Designing a minibinder against a BrnT family toxin

A protein surface that mixes hydrophobic side chains, charged groups and exposed backbone poses a chemical problem. Covering nonpolar atoms is favorable, but stripping water from polar ones is costly unless the binder supplies new hydrogen bonds. Here a helical, 72-residue minibinder faces that problem on a BrnT family toxin from an Alphaproteobacteria bacterium.

Target sequence: MPLQIEFDPAKEATNLRVHGVSLAQAEALLEGFTVLQQDERFNYGETRIIAIGEIAGVEFTCVYTRRGEAYRVISLRRASRRERDVYREAKAAAARGEET

Starting binder: QSEIEKLKKEFEKLLKIAKKLHKELGISDELVNMLEEAFNEAKNEKAKRKIIKFMKSFVKILKRTLEALKKQ

A model of the two together, with the target as the first chain:
Amino acid sequence: MPLQIEFDPAKEATNLRVHGVSLAQAEALLEGFTVLQQDERFNYGETRIIAIGEIAGVEFTCVYTRRGEAYRVISLRRASRRERDVYREAKAAAARGEET
Amino acid sequence: QSEIEKLKKEFEKLLKIAKKLHKELGISDELVNMLEEAFNEAKNEKAKRKIIKFMKSFVKILKRTLEALKKQ
């Protein structure tokens, strides 16, 4: 079944302006291998998940929350150099069958 | 022309369109520049086709966004 992606149109417009990428493209990232960088539980009643993944061989960082079965995407941006290094090492380790 | 040259030409057409759309929309073209580098570094047709598919989808989204702004 395809992932249920949703997002605020205002967030979409901002993400396009600031980062040059549509939040709709987060589905491709979320369907693949991901590394959870950090779980944030600062907001009362809401958990934000930070996922590092890839789309078409380019690493991205996606921030989202879960709304039932849906992924409410808040932002999607190019992964930082540190995040790319973390992702690439984790993916390579997984391909070798290693846990790191 | 080889299949790789066909893909390169197709990608360059999409790249030109995407850069024009980024300029018209006033948004960063950092992603497009990264995709250009990724396309040049991709070693096979399958990887290059994935990048082209992503670019096609992205161009479509940008065109819809621009059209919506012009109809305000």
């Amino acid at each position: 079944m395809p992932l249920q992606i949703e997002f605020d149109p205002a967030k979409e417009a901002t993400n396009l302006r600031v980062h040059g990428v549509s939040l709709a493209q987060a589905e491709a990232l979320l369907e693949g291998f991901t590394v959870l960088q950090q779980d944030e539980r600062f907001n009362y009643g809401e958990t934000r998940i930070i996922a590092i993944g890839e789309i078409a061989g380019v690493e991205f960082t996606c921030v989202y929350t879960r709304r039932g079965e849906a992924y409410r995407v808040i932002s999607l941006r190019r992964a930082s150099r540190r995040e790319r290094d973390v992702y690439r090492e984790a993916k390579a380790a997984a391909a070798r069958g290693e846990e790191t | 022309q080889s299949e790789i040259e066909k893909l390169k030409k197709e990608f360059e057409k999409l790249l030109k369109i995407a850069k024009k759309l980024h300029k018209e929309l006033g948004i960063s073209d950092e992603l497009v520049n990264m995709l250009e580098e990724a396309f040049n570094e991709a070693k096979n047709e399958k990887a290059k086709r994935k990048i082209i598919k992503f670019m096609k989808s992205f161009v479509k989204i940008l065109k819809r966004t621009l059209e919506a702004l012009k109809k305000q």

All structures and outcomes here are computed predictions, untested by experiment. Each candidate carries three substitutions and is compared with the current lead, initially the starting binder. Residues belong to the binder unless assigned to the target.

1. I27E + I61T + L62Y changes a loop residue and two in helix 3, whose contacts are unknown because the model cannot confidently place the starting binder. The candidate is predicted to bind worse. It also lacks a reliable pose, so no contacts explain the decline.

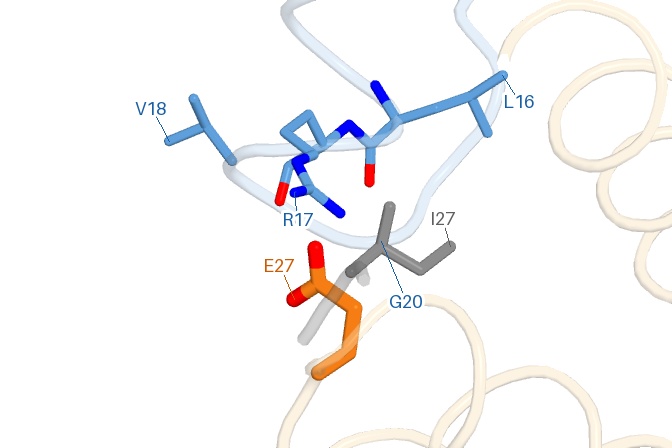
I27E near target L16, R17, V18 and G20, with the old side chain gray, the new one orange and target residues blue. These views use one predicted model apiece and draw its polar contacts as dashes; the description keeps to bonds found in a majority of the models.

2. I27A + S28N + T65R alters two loop positions and one in helix 3, again without known contacts. Predicted affinity is about the same. The placement remains uncertain, and the starting binder stays the lead.

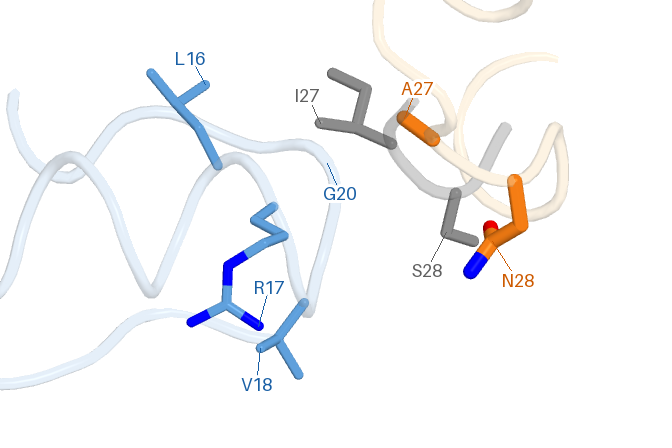
I27A and S28N beside target L16, R17, V18 and G20.

3. E30Q + L35E + F54M changes helix 2 twice and helix 3 once, still with no contacts to consult. By the model, this candidate is less likely to bind. No trustworthy pose emerges to show why.

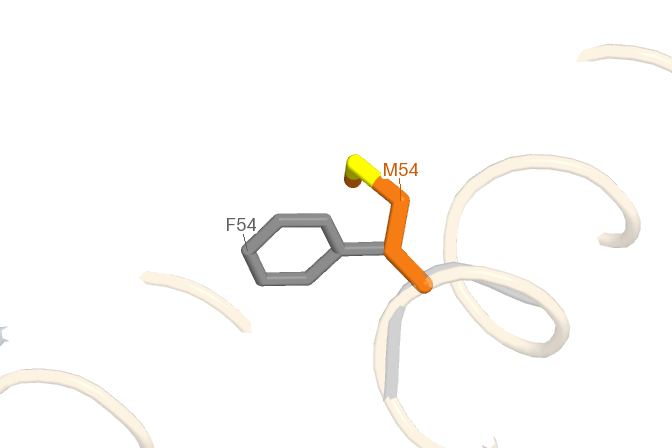
F54M, with the old binder laid onto the new pose and no target residue close enough to draw.

4. S28N + L31I + F58Q spans the loop and helices 2 and 3 of the unplaced starting binder. Predicted affinity increases greatly, and this becomes the current lead. In the pose that now appears, Q58 hydrogen-bonds to target Q25 and the backbone of target G20 and S22, and lies against target V21. I31 rests on target G20 and F60, while N28 makes no lasting contact. An amide can satisfy exposed backbone as phenylalanine cannot, a plausible though unisolated cause of the gain.

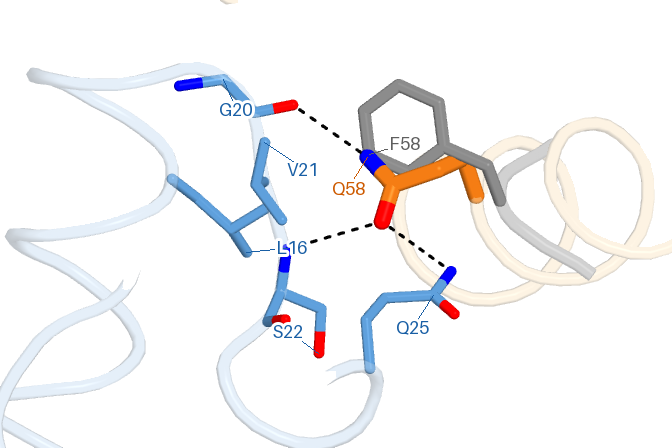
F58Q among target L16, G20, V21, S22 and Q25.

5. In I27A + M34I + T65R, the outgoing I27 lies against target L16, M34 meets target R78, and T65 grazes target L16. The candidate is predicted to bind better and takes the lead. A27 and I34 keep those partners, and R65 covers target A13 and L16. N28 gains backbone-to-backbone hydrogen bonds with target L16 and R17, and H22 reaches target G20. Perhaps the smaller alanine lets the loop settle closer.

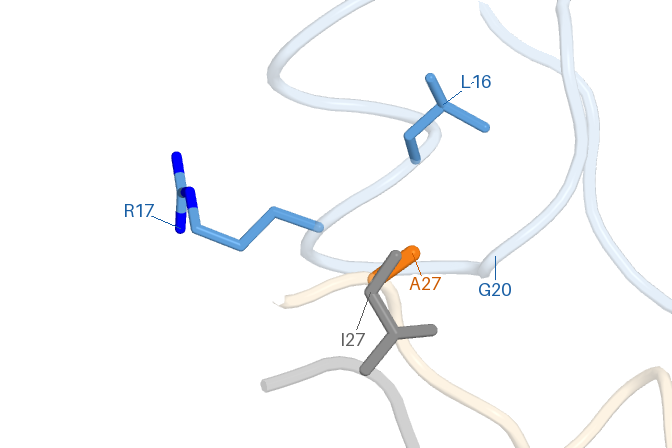
I27A next to target L16, R17 and G20.

6. G26D + I51V + L69V acts at the margins: G26 brushes target R17, I51 brushes target A56, and L69 has no stable partner. Predicted affinity hardly moves, so the lead stands. The replacements are just as peripheral, and D26 forms no salt bridge with target R17, although I34 gains contact with target V58.

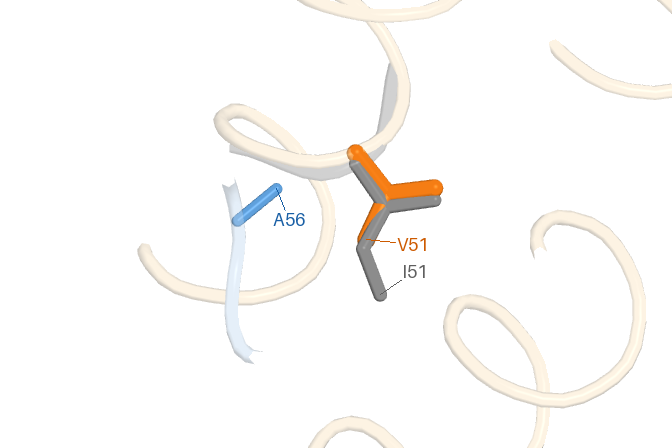
I51V beside target A56.

7. L35W + Q58Y + I61Y introduces three aromatics. L35 skims target V58, Q58 hydrogen-bonds to target G20 and Q25, and I61 sits on target S22 and Q25. Predicted affinity decreases. W35 spreads over target I55, A56, V58 and F60, and Y61 hydrogen-bonds to target E12, but Y58 merely leans on target Q25. The added contact may not repay the lost glutamine bonds and the lost backbone pairing between N28 and target R17.

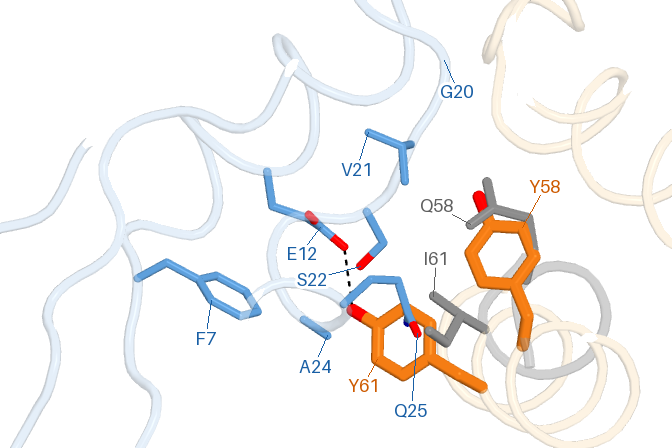
I61Y and Q58Y with target F7, E12, G20, V21, S22, A24 and Q25.

8. Next is N28K + L35I + R65A. N28 hydrogen-bonds to the backbone of target L16, R17 and V18, L35 grazes target V58, and R65 covers target A13 and L16. The model finds binding much less likely. I35 packs against target V58, but K28 keeps only the bond to target R17, and A65 loses steady contact. A27 also leaves target L16, so a weakened hold around that leucine is a likely cause.

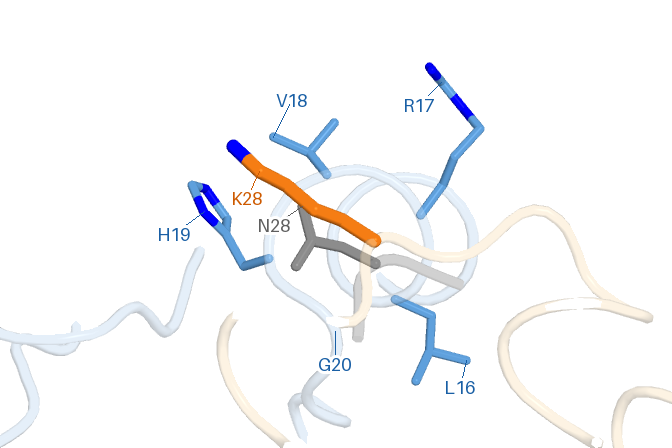
N28K along target L16, R17, V18, H19 and G20.

9. H22M + A27F + Q58E replaces residues touching target G20, target L16, and target G20 and Q25, respectively. The candidate is predicted to bind about as well, and is not adopted. M22 keeps its partner, F27 adds target R17, and E58 hydrogen-bonds to target Q25 and the backbone of target S22. N28 loses two hydrogen bonds, so gains and losses may cancel.

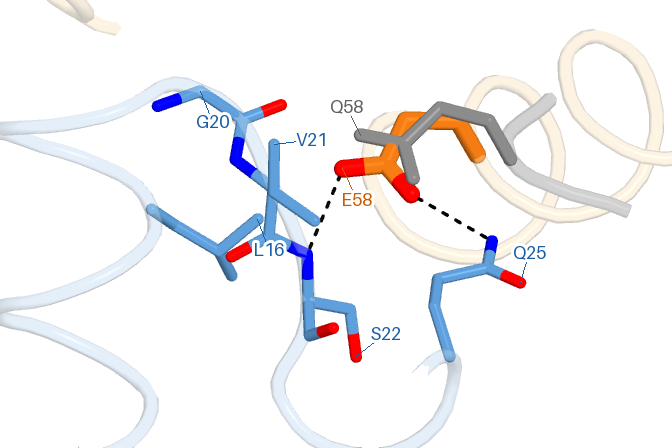
Q58E among target L16, G20, V21, S22 and Q25.

10. I31M + F54K + L62V changes three hydrophobic contacts: I31 on target G20, V21 and F60, F54 on target Q25, I55, A56 and F60, and L62 on target L16. Predicted affinity decreases sharply. The model can no longer place the binder reliably. Putting a charge on a largely nonpolar patch is one suspect, but the three effects cannot be separated.

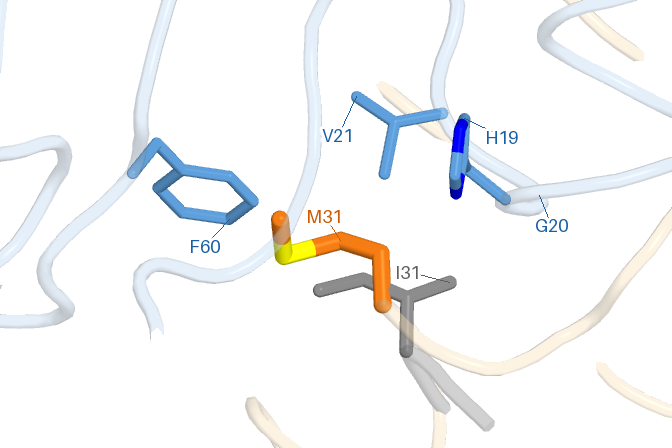
I31M, with the variant laid onto the earlier design's pose, near target H19, G20, V21 and F60.

11. With A27G + I51F + L62E, both A27 and L62 start against target L16, and I51 just reaches target A56. This candidate is predicted to bind far worse. F51 finds target V58, but G27 makes only glancing contact, and E62 sets a carboxylate beside target L16. That leucine probably prefers nonpolar cover, and glycine may loosen the loop, where N28 loses its bond to target R17.

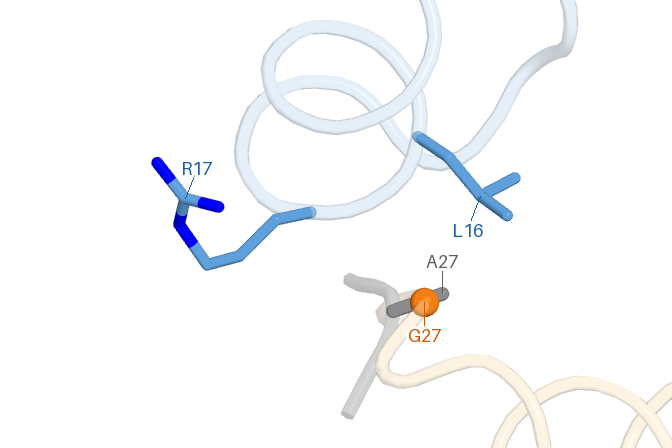
A27G beside target L16 and R17.

12. I31S + F54W + Q58V replaces I31 and F54, which share target F60, and Q58, which bonds to target G20 and Q25. Binding becomes much less likely, by the model. S31 hydrogen-bonds to the backbone of target G20, but neither it nor W54 covers target F60, and V58 only brushes target Q25. Losing nonpolar burial and the glutamine bonds together could explain the drop.

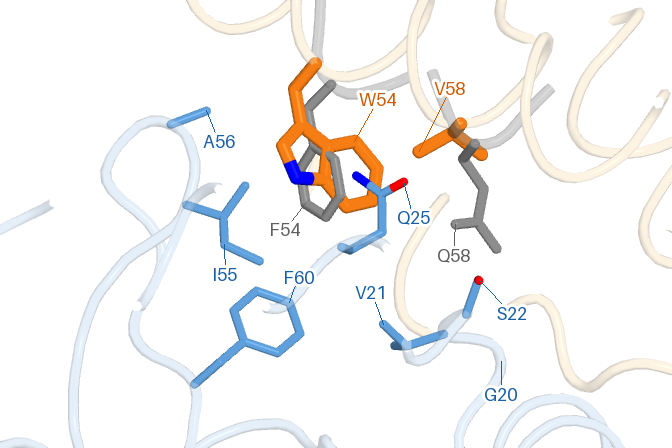
F54W and Q58V with target G20, V21, S22, Q25, I55, A56 and F60.

13. N28S + I31L + R65Y restores two starting residues and adds a tyrosine. Beforehand, N28 runs along target L16 through H19, I31 contacts target G20, V21 and F60, and R65 covers target A13 and L16. Predicted affinity increases, making this the current lead. S28 keeps both backbone pairings, though not the bond to target V18, and L31 keeps all three partners. Y65 lies on target E12 and L16 and hydrogen-bonds to the glutamate, a dual role that may account for the gain.

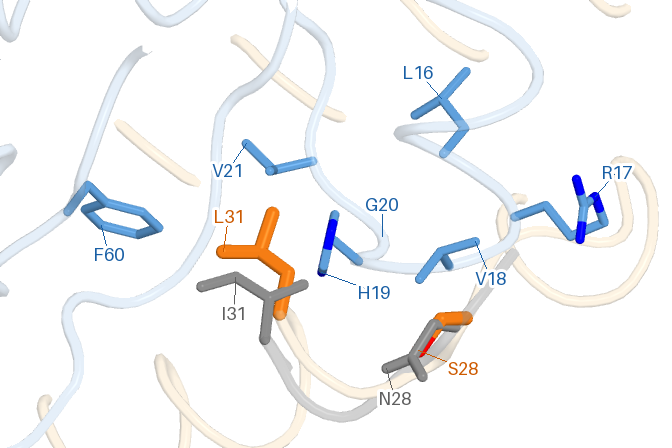
N28S and I31L with target L16, R17, V18, H19, G20, V21 and F60.

14. In S28T + F54S + I61T, S28 initially pairs with the backbone of target L16 and R17, F54 occupies the patch around target I55 and F60, and I61 meets target S22. The candidate is predicted to bind worse. The pose shifts: T28 loses the pairing, and S54 and L31 both leave target F60. New polar links, including T61 to target S22 and a salt bridge from E30 to target R78, apparently fail to compensate.

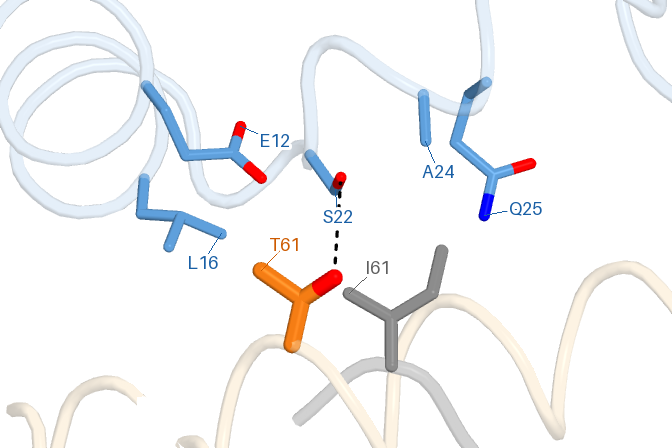
I61T near target E12, L16, S22, A24 and Q25.

15. H22T + A27W + F54W changes H22, which hydrogen-bonds to the backbone of target G20, A27 on target L16, and F54 on the nonpolar patch. By the model, binding is less likely. T22 loses steady contact, W27 touches target L16 and R17, and W54 keeps phenylalanine's partners. The larger rings may displace their neighbors, since L31 leaves target F60 and S28 loses its bond to target L16.

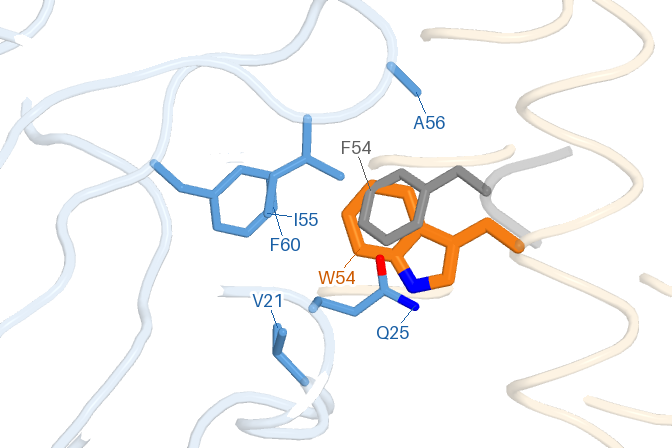
F54W against target V21, Q25, I55, A56 and F60.

16. K50E + I51F + F54Y is confined to helix 3, where K50 rests on target A56, I51 grazes it, and F54 covers the patch that includes it. There is a large decrease in predicted affinity. No reliable pose remains, so whether the charge reversal, extra bulk or added hydroxyl matters most is unresolved.

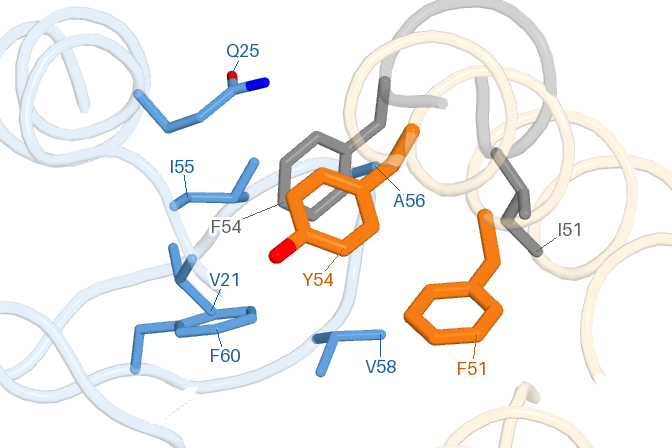
F54Y and I51F with target V21, Q25, I55, A56, V58 and F60.

17. F54W + L62F + Y65R alters F54 on its patch, L62 on target L16, and Y65 on target E12 and L16. The candidate is predicted to bind much worse. W54 adds contact with target V58 and a hydrogen bond to target Q25, while F62 and R65 still touch target L16. However, R65 misses target E12, and Q58 loses its backbone bond to target S22. Those losses may outweigh the extra packing.

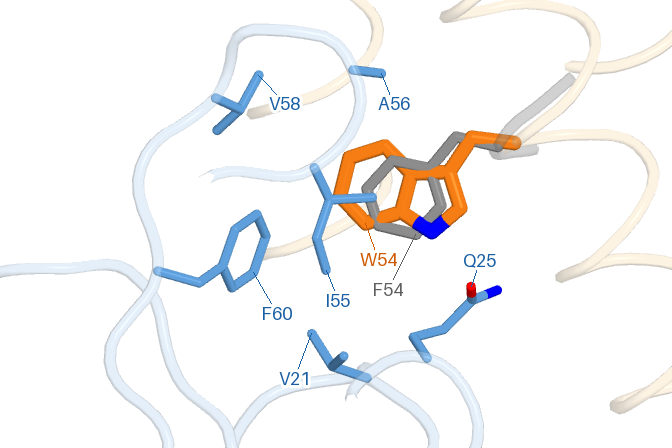
F54W among target V21, Q25, I55, A56, V58 and F60.

18. For G26A + I34Q + S57H, the original G26 skims target R17, I34 lies along target R78, and S57 hydrogen-bonds to target Q25. The model rates binding far less likely. Without a dependable pose the cause is unclear, though histidine might crowd the space serine occupies, or alanine might strain the loop.

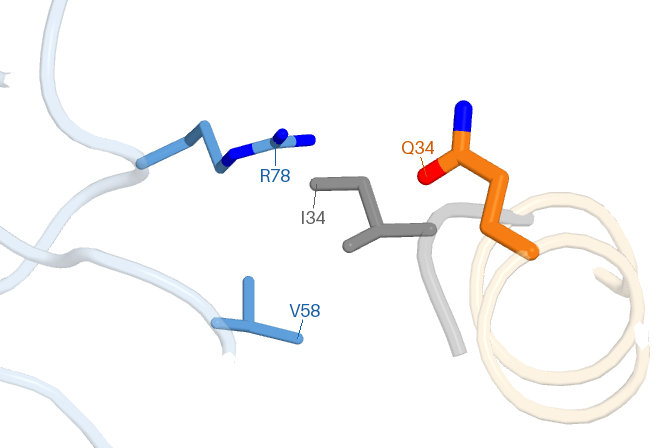
I34Q, with the variant laid onto the earlier design's pose, near target V58 and R78.

19. E12N + S28N + S57T changes the binder's E12, which has no regular partner, S28 along target L16 through H19, and S57, bonded to target Q25. Predicted affinity decreases steeply. N12 stays off the interface, N28 adds a bond to the backbone of target V18, and T57 touches target Q25 without hydrogen bonding. Since earlier leads carry N28, suspicion falls on T57, though the contacts scarcely explain so large a drop.

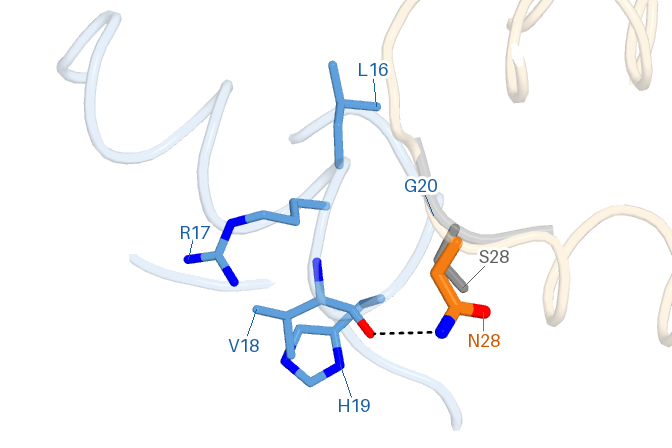
S28N along target L16, R17, V18, H19 and G20.

Candidate 13 is the best design overall, with a confidently modelled interface and far higher predicted affinity than the start. Its net substitutions are I27A + M34I + F58Q + T65Y.

Final binder: QSEIEKLKKEFEKLLKIAKKLHKELGASDELVNILEEAFNEAKNEKAKRKIIKFMKSQVKILKRYLEALKKQ

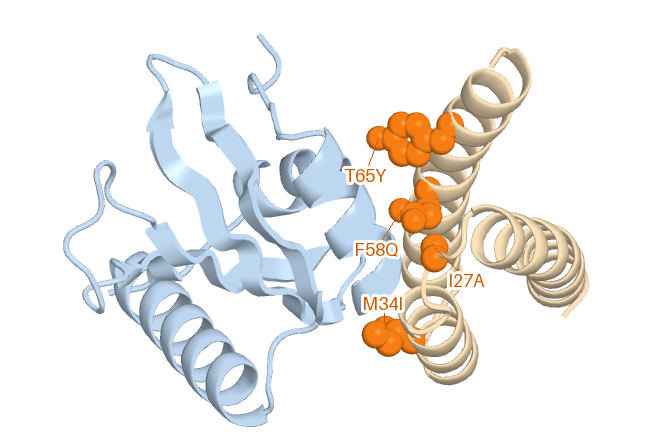
The final complex, with the target pale blue, the binder pale orange and side chains that differ from the start as orange spheres.

Because substitutions come in groups, the preferences at single positions are inferences. The predictions favor a binder that satisfies the target's exposed backbone from L16 to S22. That calls for serine or asparagine at binder position 28, and glutamine at 58, with glutamate apparently tolerated. H22 adds a bond to target G20, and S57 joins Q58 in bonding to target Q25.

Around these bonds, the predictions favor fitted nonpolar packing: phenylalanine at 54 and leucine or isoleucine at 31 over target F60, with I34 along target R78 and I61 on target S22. Target L16 is covered by A27, L62 and Y65, and the tyrosine also bonds to target E12. The model argues against replacing F54, L62 or S57, since every candidate that does so is predicted to bind worse. It also disfavors tyrosine or valine at 58, and added bulk that gains contact at the expense of backbone hydrogen bonds.